# Side chains at the interface of a minibinder and a Neisseria phage associated protein

The starting design is an 89-residue minibinder that lays one strand alongside a strand of its target, a phage associated protein from Neisseria. Every structure and binding outcome here is computed, with no measured affinity behind it.

Target sequence: MIHLNVHYCDEIIRHAENDKYSLIGIFPDICHIPTPQAILGRLCLSVSFSAEGMDIQTMKTGQIFLEIVRNDDVISALEIPSYDGSDTEENVSFMLHQTISGLPVSDNDRIYVRMTTHNHILSESRPLSFSWLPYHS

Starting binder: NEKQTTFARPLEDVKDGEILEVFDDDGNFVATLRPFKDGDTDKLIIDLRLIADYSKKDQEAIIRQIQEEMKKQKKKFEIIIILNEINLN

Predicted structure:
Amino acid sequence: MIHLNVHYCDEIIRHAENDKYSLIGIFPDICHIPTPQAILGRLCLSVSFSAEGMDIQTMKTGQIFLEIVRNDDVISALEIPSYDGSDTEENVSFMLHQTISGLPVSDNDRIYVRMTTHNHILSESRPLSFSWLPYHS
Amino acid sequence: NEKQTTFARPLEDVKDGEILEVFDDDGNFVATLRPFKDGDTDKLIIDLRLIADYSKKDQEAIIRQIQEEMKKQKKKFEIIIILNEINLN
């Protein structure tokens, strides 16, 4: 099984002395924007990924990419390292911290993370949606 | 002309919690690798924030060469990657 989880937040602070980190200002499912088109000054993503069972074999035999996608456009892609491990059934896990600055967004835009290989989508995260609401209640 | 990297020393020679420096072929500092144990798990922090201003092609080349150095290790790491900031302005 492949498990892909993302926290979208304002800031990631890494602690120099204990290898811990803090996520500041975690968004729920929606980020409200003040205009129909806006530029988000900063968006941070903390991505957690794990795989086990037969899905590990897929990760060992092909090129696997972690992609950040805005709507239909891939804005970042990272090839996931292959393991040269001991072989038999293992858990594979990664954590990735990414900061994006100057992110243009429009009403109804979505940003999310996915894992891909060649022509296949292996997993997708929940999205962060952007919403402009001129009316408030 | 793929950007090349030089590791200050082999990753296998880096002690628990020590930082391994990575340089490009012009001598610029581009990344750090930090192996450490957390309980029974070997972890590896890869900090790529220094290559934020490199071209996408050069960033990919540096990352790929770090991955090749990792593949030389016999031990399994849980990997933590700190990516370069993407500036879309």

Target residues are always labelled as such; all others belong to the binder. The strand and tail from I79 to L88 form backbone hydrogen bonds with target M95, H97, T99 and S101, while their side chains cover a largely hydrophobic surface. A binder helix rests against target L78 and P81, and R34 forms a salt bridge with target D19.

Round 1. Problem: Helix residue I63 touches target L78, and the backbone of loop residue N84 hydrogen-bonds to target Q98. How do I63M and N84D affect the bound state? Solution: Its predicted stability is about the same, so the start remains the running best. Methionine touches target P81 instead, perhaps an even trade of nonpolar contacts, and aspartate keeps the backbone bond.

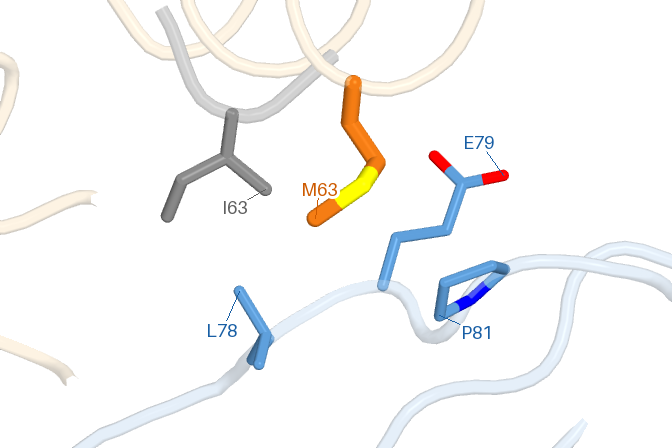
I63M near target L78, E79 and P81, with the old side chain gray, the new one orange and target residues blue. These views use one predicted model apiece and draw its polar contacts as dashes; the text counts only contacts that most of the models share.

Round 2. Problem: Strand residue I79 lies against target P81 and F94 and pairs with the backbone of target M95. Weaker or stronger: the binder with I79P? Solution: Far weaker, by prediction, with no reliable bound pose. Proline's short ring may leave a gap that nothing else in this design fills.

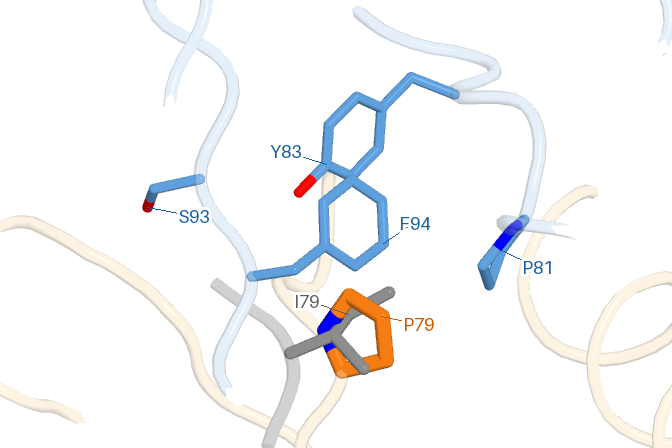
I79P overlaid on the earlier pose, near target P81, Y83 and F94.

Round 3. Problem: N87, in the tail, only grazes target S101. Is binding enhanced by N87D? Solution: No, predicted binding is diminished, and the pose is uncertain. A new negative charge near E85 may be unfavorable, but so faint a contact explains little.

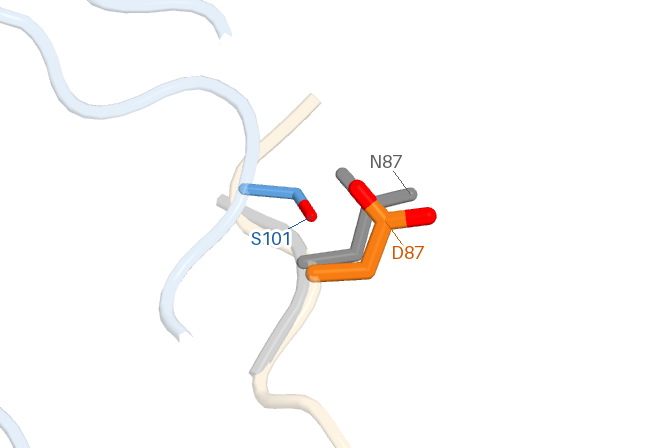
N87D beside target S101.

Round 4. Problem: Helix residue Q67 rests on target P81. Claim: Q67E binds better than the running best. Agree or disagree? Solution: Disagree; it is predicted to bind worse, without a dependable pose. Glutamate has nearly glutamine's shape, which suggests that the cost lies in putting charge against a nonpolar ring.

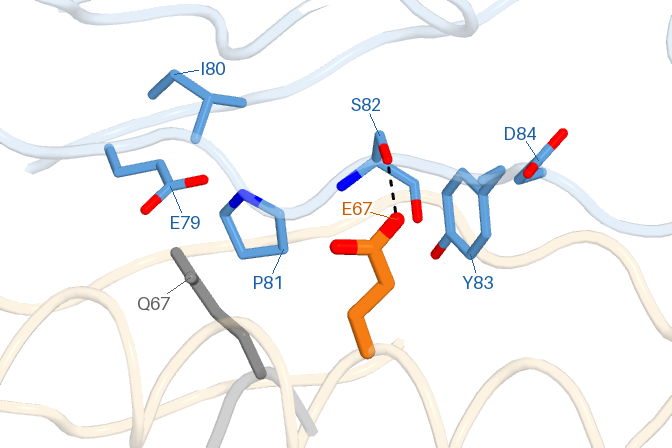
Q67E beside target residues E79 through D84.

Round 5. Problem: Loop residue K74 has no lasting contact with the target. Can I order K74Y without worrying about losing binding? Solution: No, binding is expected to drop. The binder's placement becomes uncertain, and the contacts do not explain why.

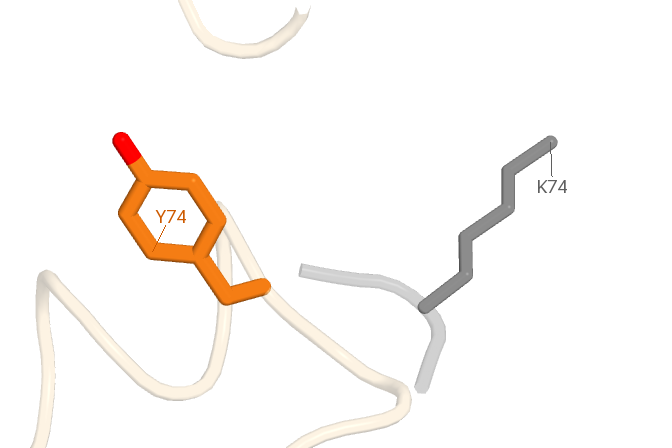
K74Y overlaid on the earlier pose, with no target residue close enough to draw.

Round 6. Problem: L83, just past the strand, nestles among target L78, L96 and Q98 and pairs with the backbone of target H97. What does L83P do to the bound state? Solution: It is predicted to be greatly destabilised, and no clear pose emerges. Proline lacks both leucine's reach and a backbone NH, so packing and pairing could both suffer.

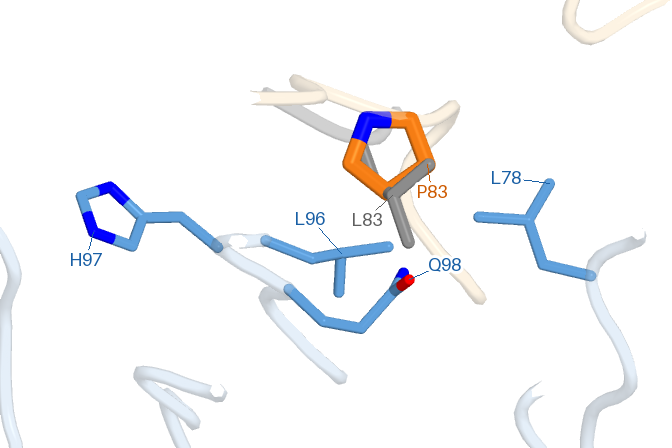
L83P among target L78, L96, H97 and Q98.

Round 7. Problem: The side chain of I79 covers target P81 and F94. Is the binder weaker or stronger with I79N? Solution: Much weaker in the prediction, with no trustworthy pose. Asparagine's polar amide is probably a poor partner for these two nonpolar rings.

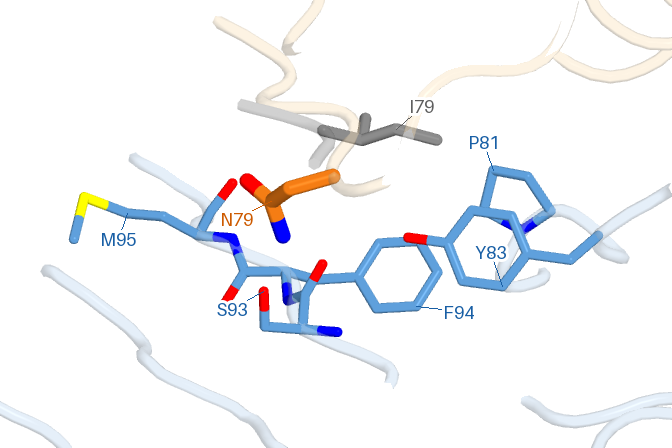
I79N overlaid on the earlier pose, near target P81, F94 and M95.

Round 8. Problem: Strand residue R34 pairs with target D19, while tail residue L88 touches target I100, L103 and P104. Do R34H and L88Q enhance binding? Solution: No, computed binding falls and the pose is unresolved. Histidine is mostly neutral, and glutamine brings polarity to a hydrophobic patch, so either substitution could be responsible.

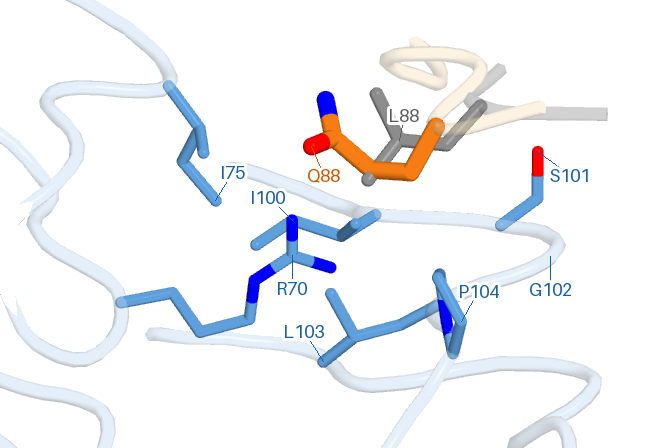
L88Q near target I100, S101, L103 and P104.

Round 9. Problem: L83 sits against target L78, L96 and Q98. Claim: L83S improves on the running best. Agree or disagree? Solution: Disagree; modelled binding is far worse, with no settled pose. Serine retains a backbone NH, which points to the loss of leucine's hydrophobic bulk as the likely cause.

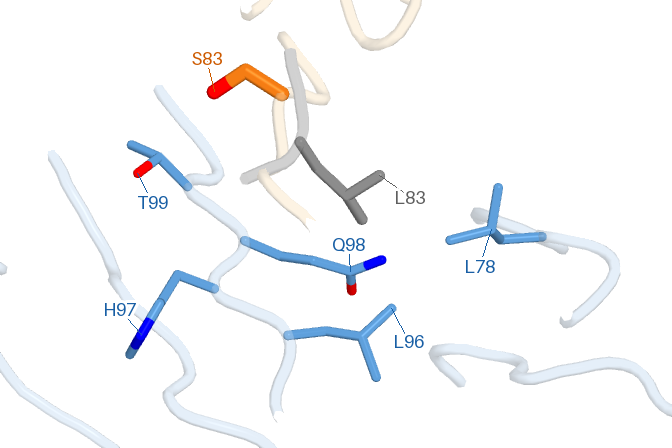
L83S near target L78 and L96 through T99.

Round 10. Problem: T5 and E21, on the first two strands, make no consistent target contact. Can I order T5V with E21K without losing binding? Solution: Yes, predicted binding holds steady, though neither is carried forward. Neither new residue engages the target. A salt bridge from K76 to target E90 disappears, suggesting that it contributes little.

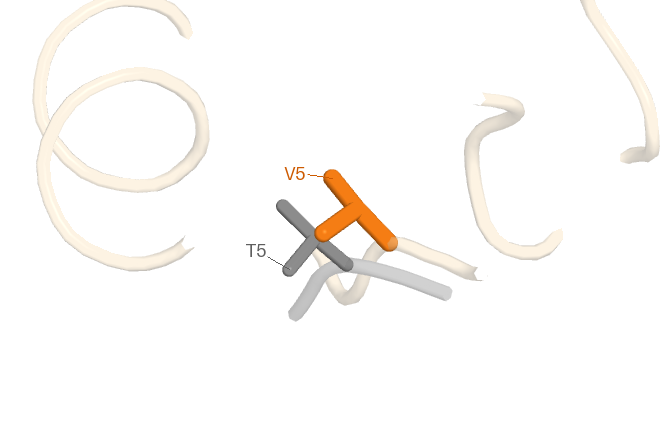
T5V, with no target residue close enough to draw.

Round 11. Problem: Q67 touches target P81, and L83 touches target L78, L96 and Q98. How would you characterise the impact of Q67R with L83K? Solution: The computed bound state is severely destabilised and has no reliable pose. Both substitutions bring charge to nonpolar surfaces, which is probably costly, but their effects cannot be separated.

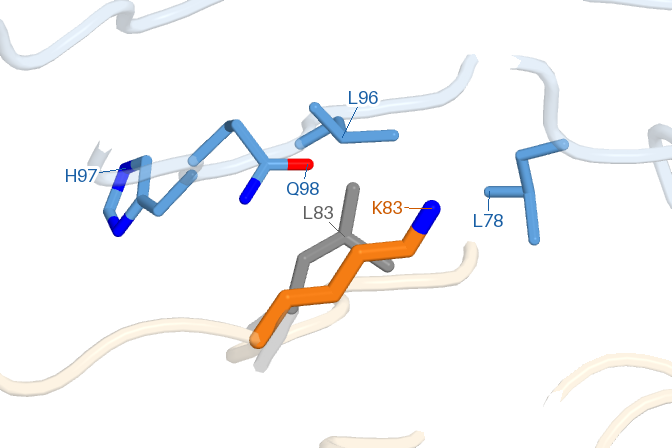
L83K overlaid on the earlier pose, near target L78, L96 and Q98.

Round 12. Problem: N84 hydrogen-bonds to target Q98 through its backbone. Weaker or stronger: the binder with N84P? Solution: Far stronger, by prediction, and this becomes the running best. The backbone bond survives, although K76 loses its bridge to target E90 and N89 leaves target G102. Proline gains no contact, but it restricts backbone rotation and may hold the loop in a shape ready to bind.

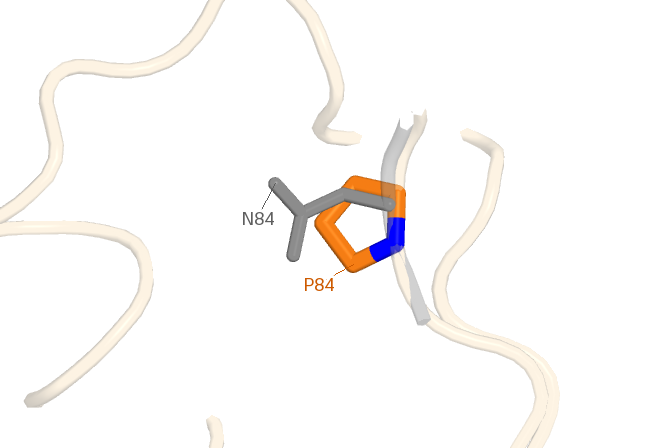
N84P, with no target residue close enough to draw.

Round 13. Problem: With P84 in place, R34 only brushes target N18 and D19, and I79 retains just its backbone bond to target M95. Do R34K and I79P enhance binding? Solution: No, predicted binding is greatly diminished. The binder sits differently, with K34 hydrogen-bonded to the backbone of target V74 and I75, and P79 skimming target S101 and G102. The original strand pairing appears to be disrupted.

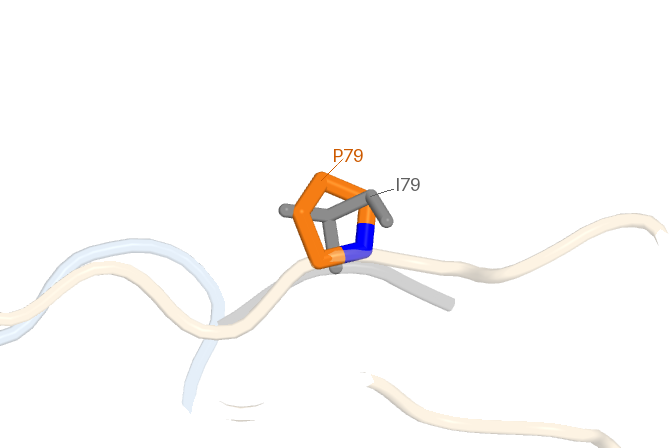
I79P, with the earlier binder overlaid on the variant's pose and no target residue drawn.

Round 14. Problem: R34 makes only glancing contact with target N18 and D19. Claim: R34K alone beats the running best. Agree or disagree? Solution: Disagree; predicted binding is about equal, and arginine stays. Lysine forms a salt bridge with target D19, while Q67 loses a hydrogen bond to the backbone of target E79. Either positive residue seems acceptable, which implicates I79P in the previous round.

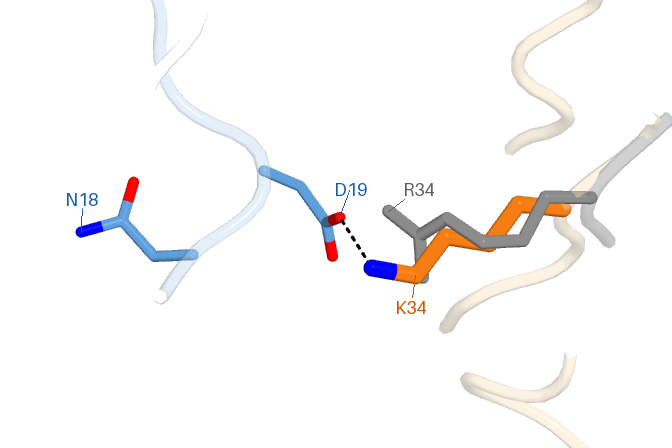
R34K beside target N18 and D19.

Round 15. Problem: L83 now contacts target L96 and Q98 and still pairs with target H97. Can I safely order L83F? Solution: No, binding is predicted to drop. Phenylalanine keeps the backbone bond and target L96, but trades target Q98 for L78. Elsewhere, contacts form with target P81, N91 and M95, and the bond from Q67 to target E79 is lost. The broad, rigid ring may fit less comfortably than leucine.

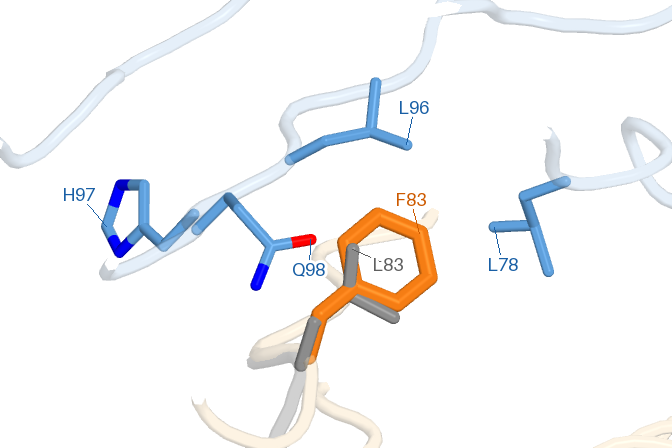
L83F among target L78, L96, H97 and Q98.

Round 16. Problem: I79 pairs with the backbone of target M95. What is the impact of I79P alone on the design carrying P84? Solution: The modelled bound state is strongly destabilised, leaving no convincing pose. Whatever P84 contributes, it apparently cannot offset the change in shape at position 79.

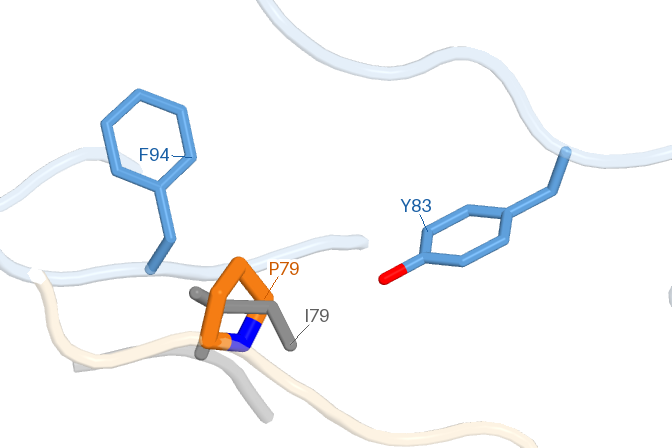
I79P overlaid on the earlier pose, near target Y83 and F94.

Round 17. Problem: Q67 touches target P81 and hydrogen-bonds to the backbone of target E79, while I79 pairs with target M95. Weaker or stronger: Q67F with I79P? Solution: Stronger, by prediction, and both join P84 in the running best. F67 rests on target P81 without the hydrogen bond. P79 contacts target F94 and keeps the backbone bond, which proline can accept through its carbonyl, and I80 gains contact with target M95. Only Q67F separates this variant from round 16, so the aromatic ring plausibly supplies packing that makes P79 workable. Q67F is untested on its own.

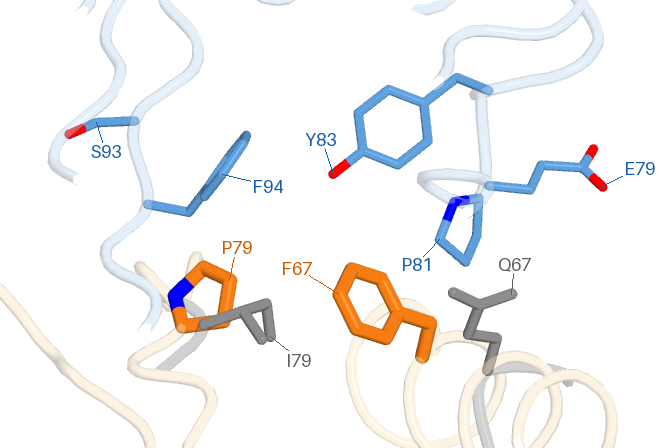
Q67F and I79P near target E79, P81, Y83 and F94.

Round 18. Problem: Helix residue E60 grazes target A77, while loop residue K76 forms a salt bridge with target E89 and bonds to the backbone of target N91. Is binding enhanced by E60R with K76N? Solution: No, predicted binding is essentially unaltered, and neither is kept. R60 finds no stable partner, and N76 just reaches target S86. The lost polar contacts may be worth little because water competes for them.

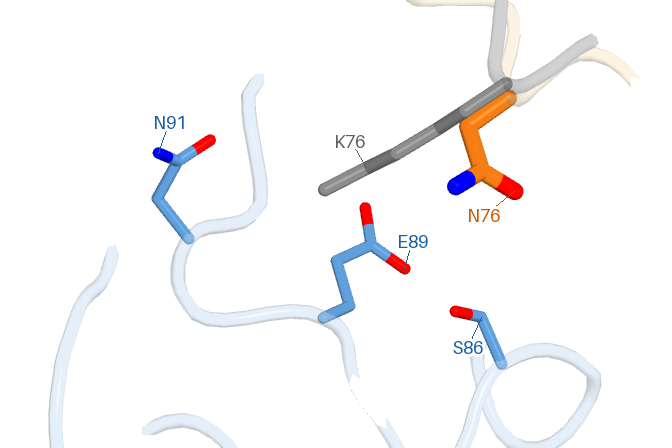
K76N near target S86, E89 and N91.

Round 19. Problem: L88 covers target I100, L103 and P104 and pairs with the backbone of target S101. Claim: L88V is the better binder. Agree or disagree? Solution: Disagree; computed binding is about equal, so leucine stays. Valine keeps the backbone bond and target L103 and P104. Both it and I86 lose target I100, but new packing by E85 on target S101 and N89 on target G102 may compensate.

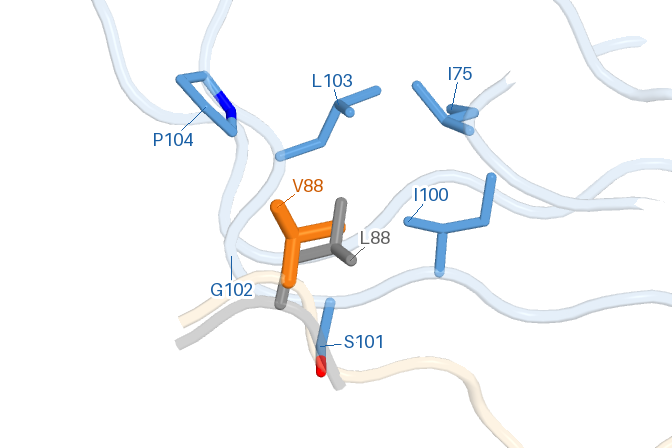
L88V near target I100, S101, L103 and P104.

The best design overall comes from round 17. It carries Q67F, I79P and N84P, has a confidently modelled interface, and is predicted to bind far better than the start.

Final binder: NEKQTTFARPLEDVKDGEILEVFDDDGNFVATLRPFKDGDTDKLIIDLRLIADYSKKDQEAIIRQIFEEMKKQKKKFEPIIILPEINLN

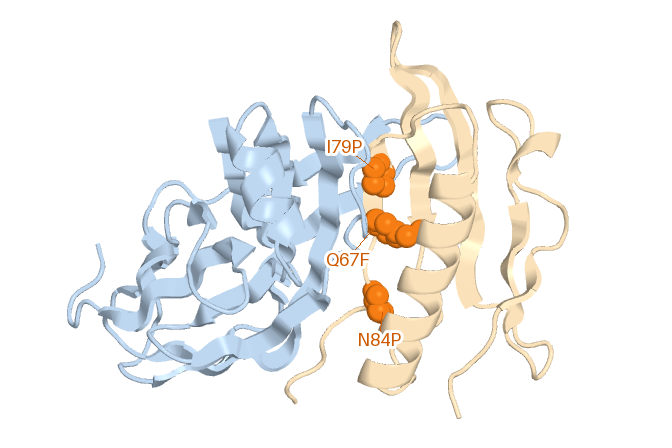
The final complex, with the target pale blue, the binder pale orange and side chains that differ from the start as orange spheres.

For this target, the predictions favor backbone pairing along target M95 to S101, supported by well-fitted hydrophobic side chains. Position 83 prefers leucine against target L78, L96 and Q98. Position 88 accepts leucine or valine against target L103 and P104. Proline at 84 gives the clearest gain from a single substitution, probably by stiffening the loop. Phenylalanine at 67 and proline at 79 work together over target P81 and F94; without F67, position 79 is best left as isoleucine.

The edges are more forgiving: position 34 takes arginine or lysine near target D19, and the K76 salt bridges appear dispensable. The predictions argue against serine, proline or phenylalanine at 83, asparagine at 79, and negative charge at 67 or 87. The pairs Q67R with L83K and R34H with L88Q are also disfavored, as is K74Y, even though K74 has no lasting hold on the target.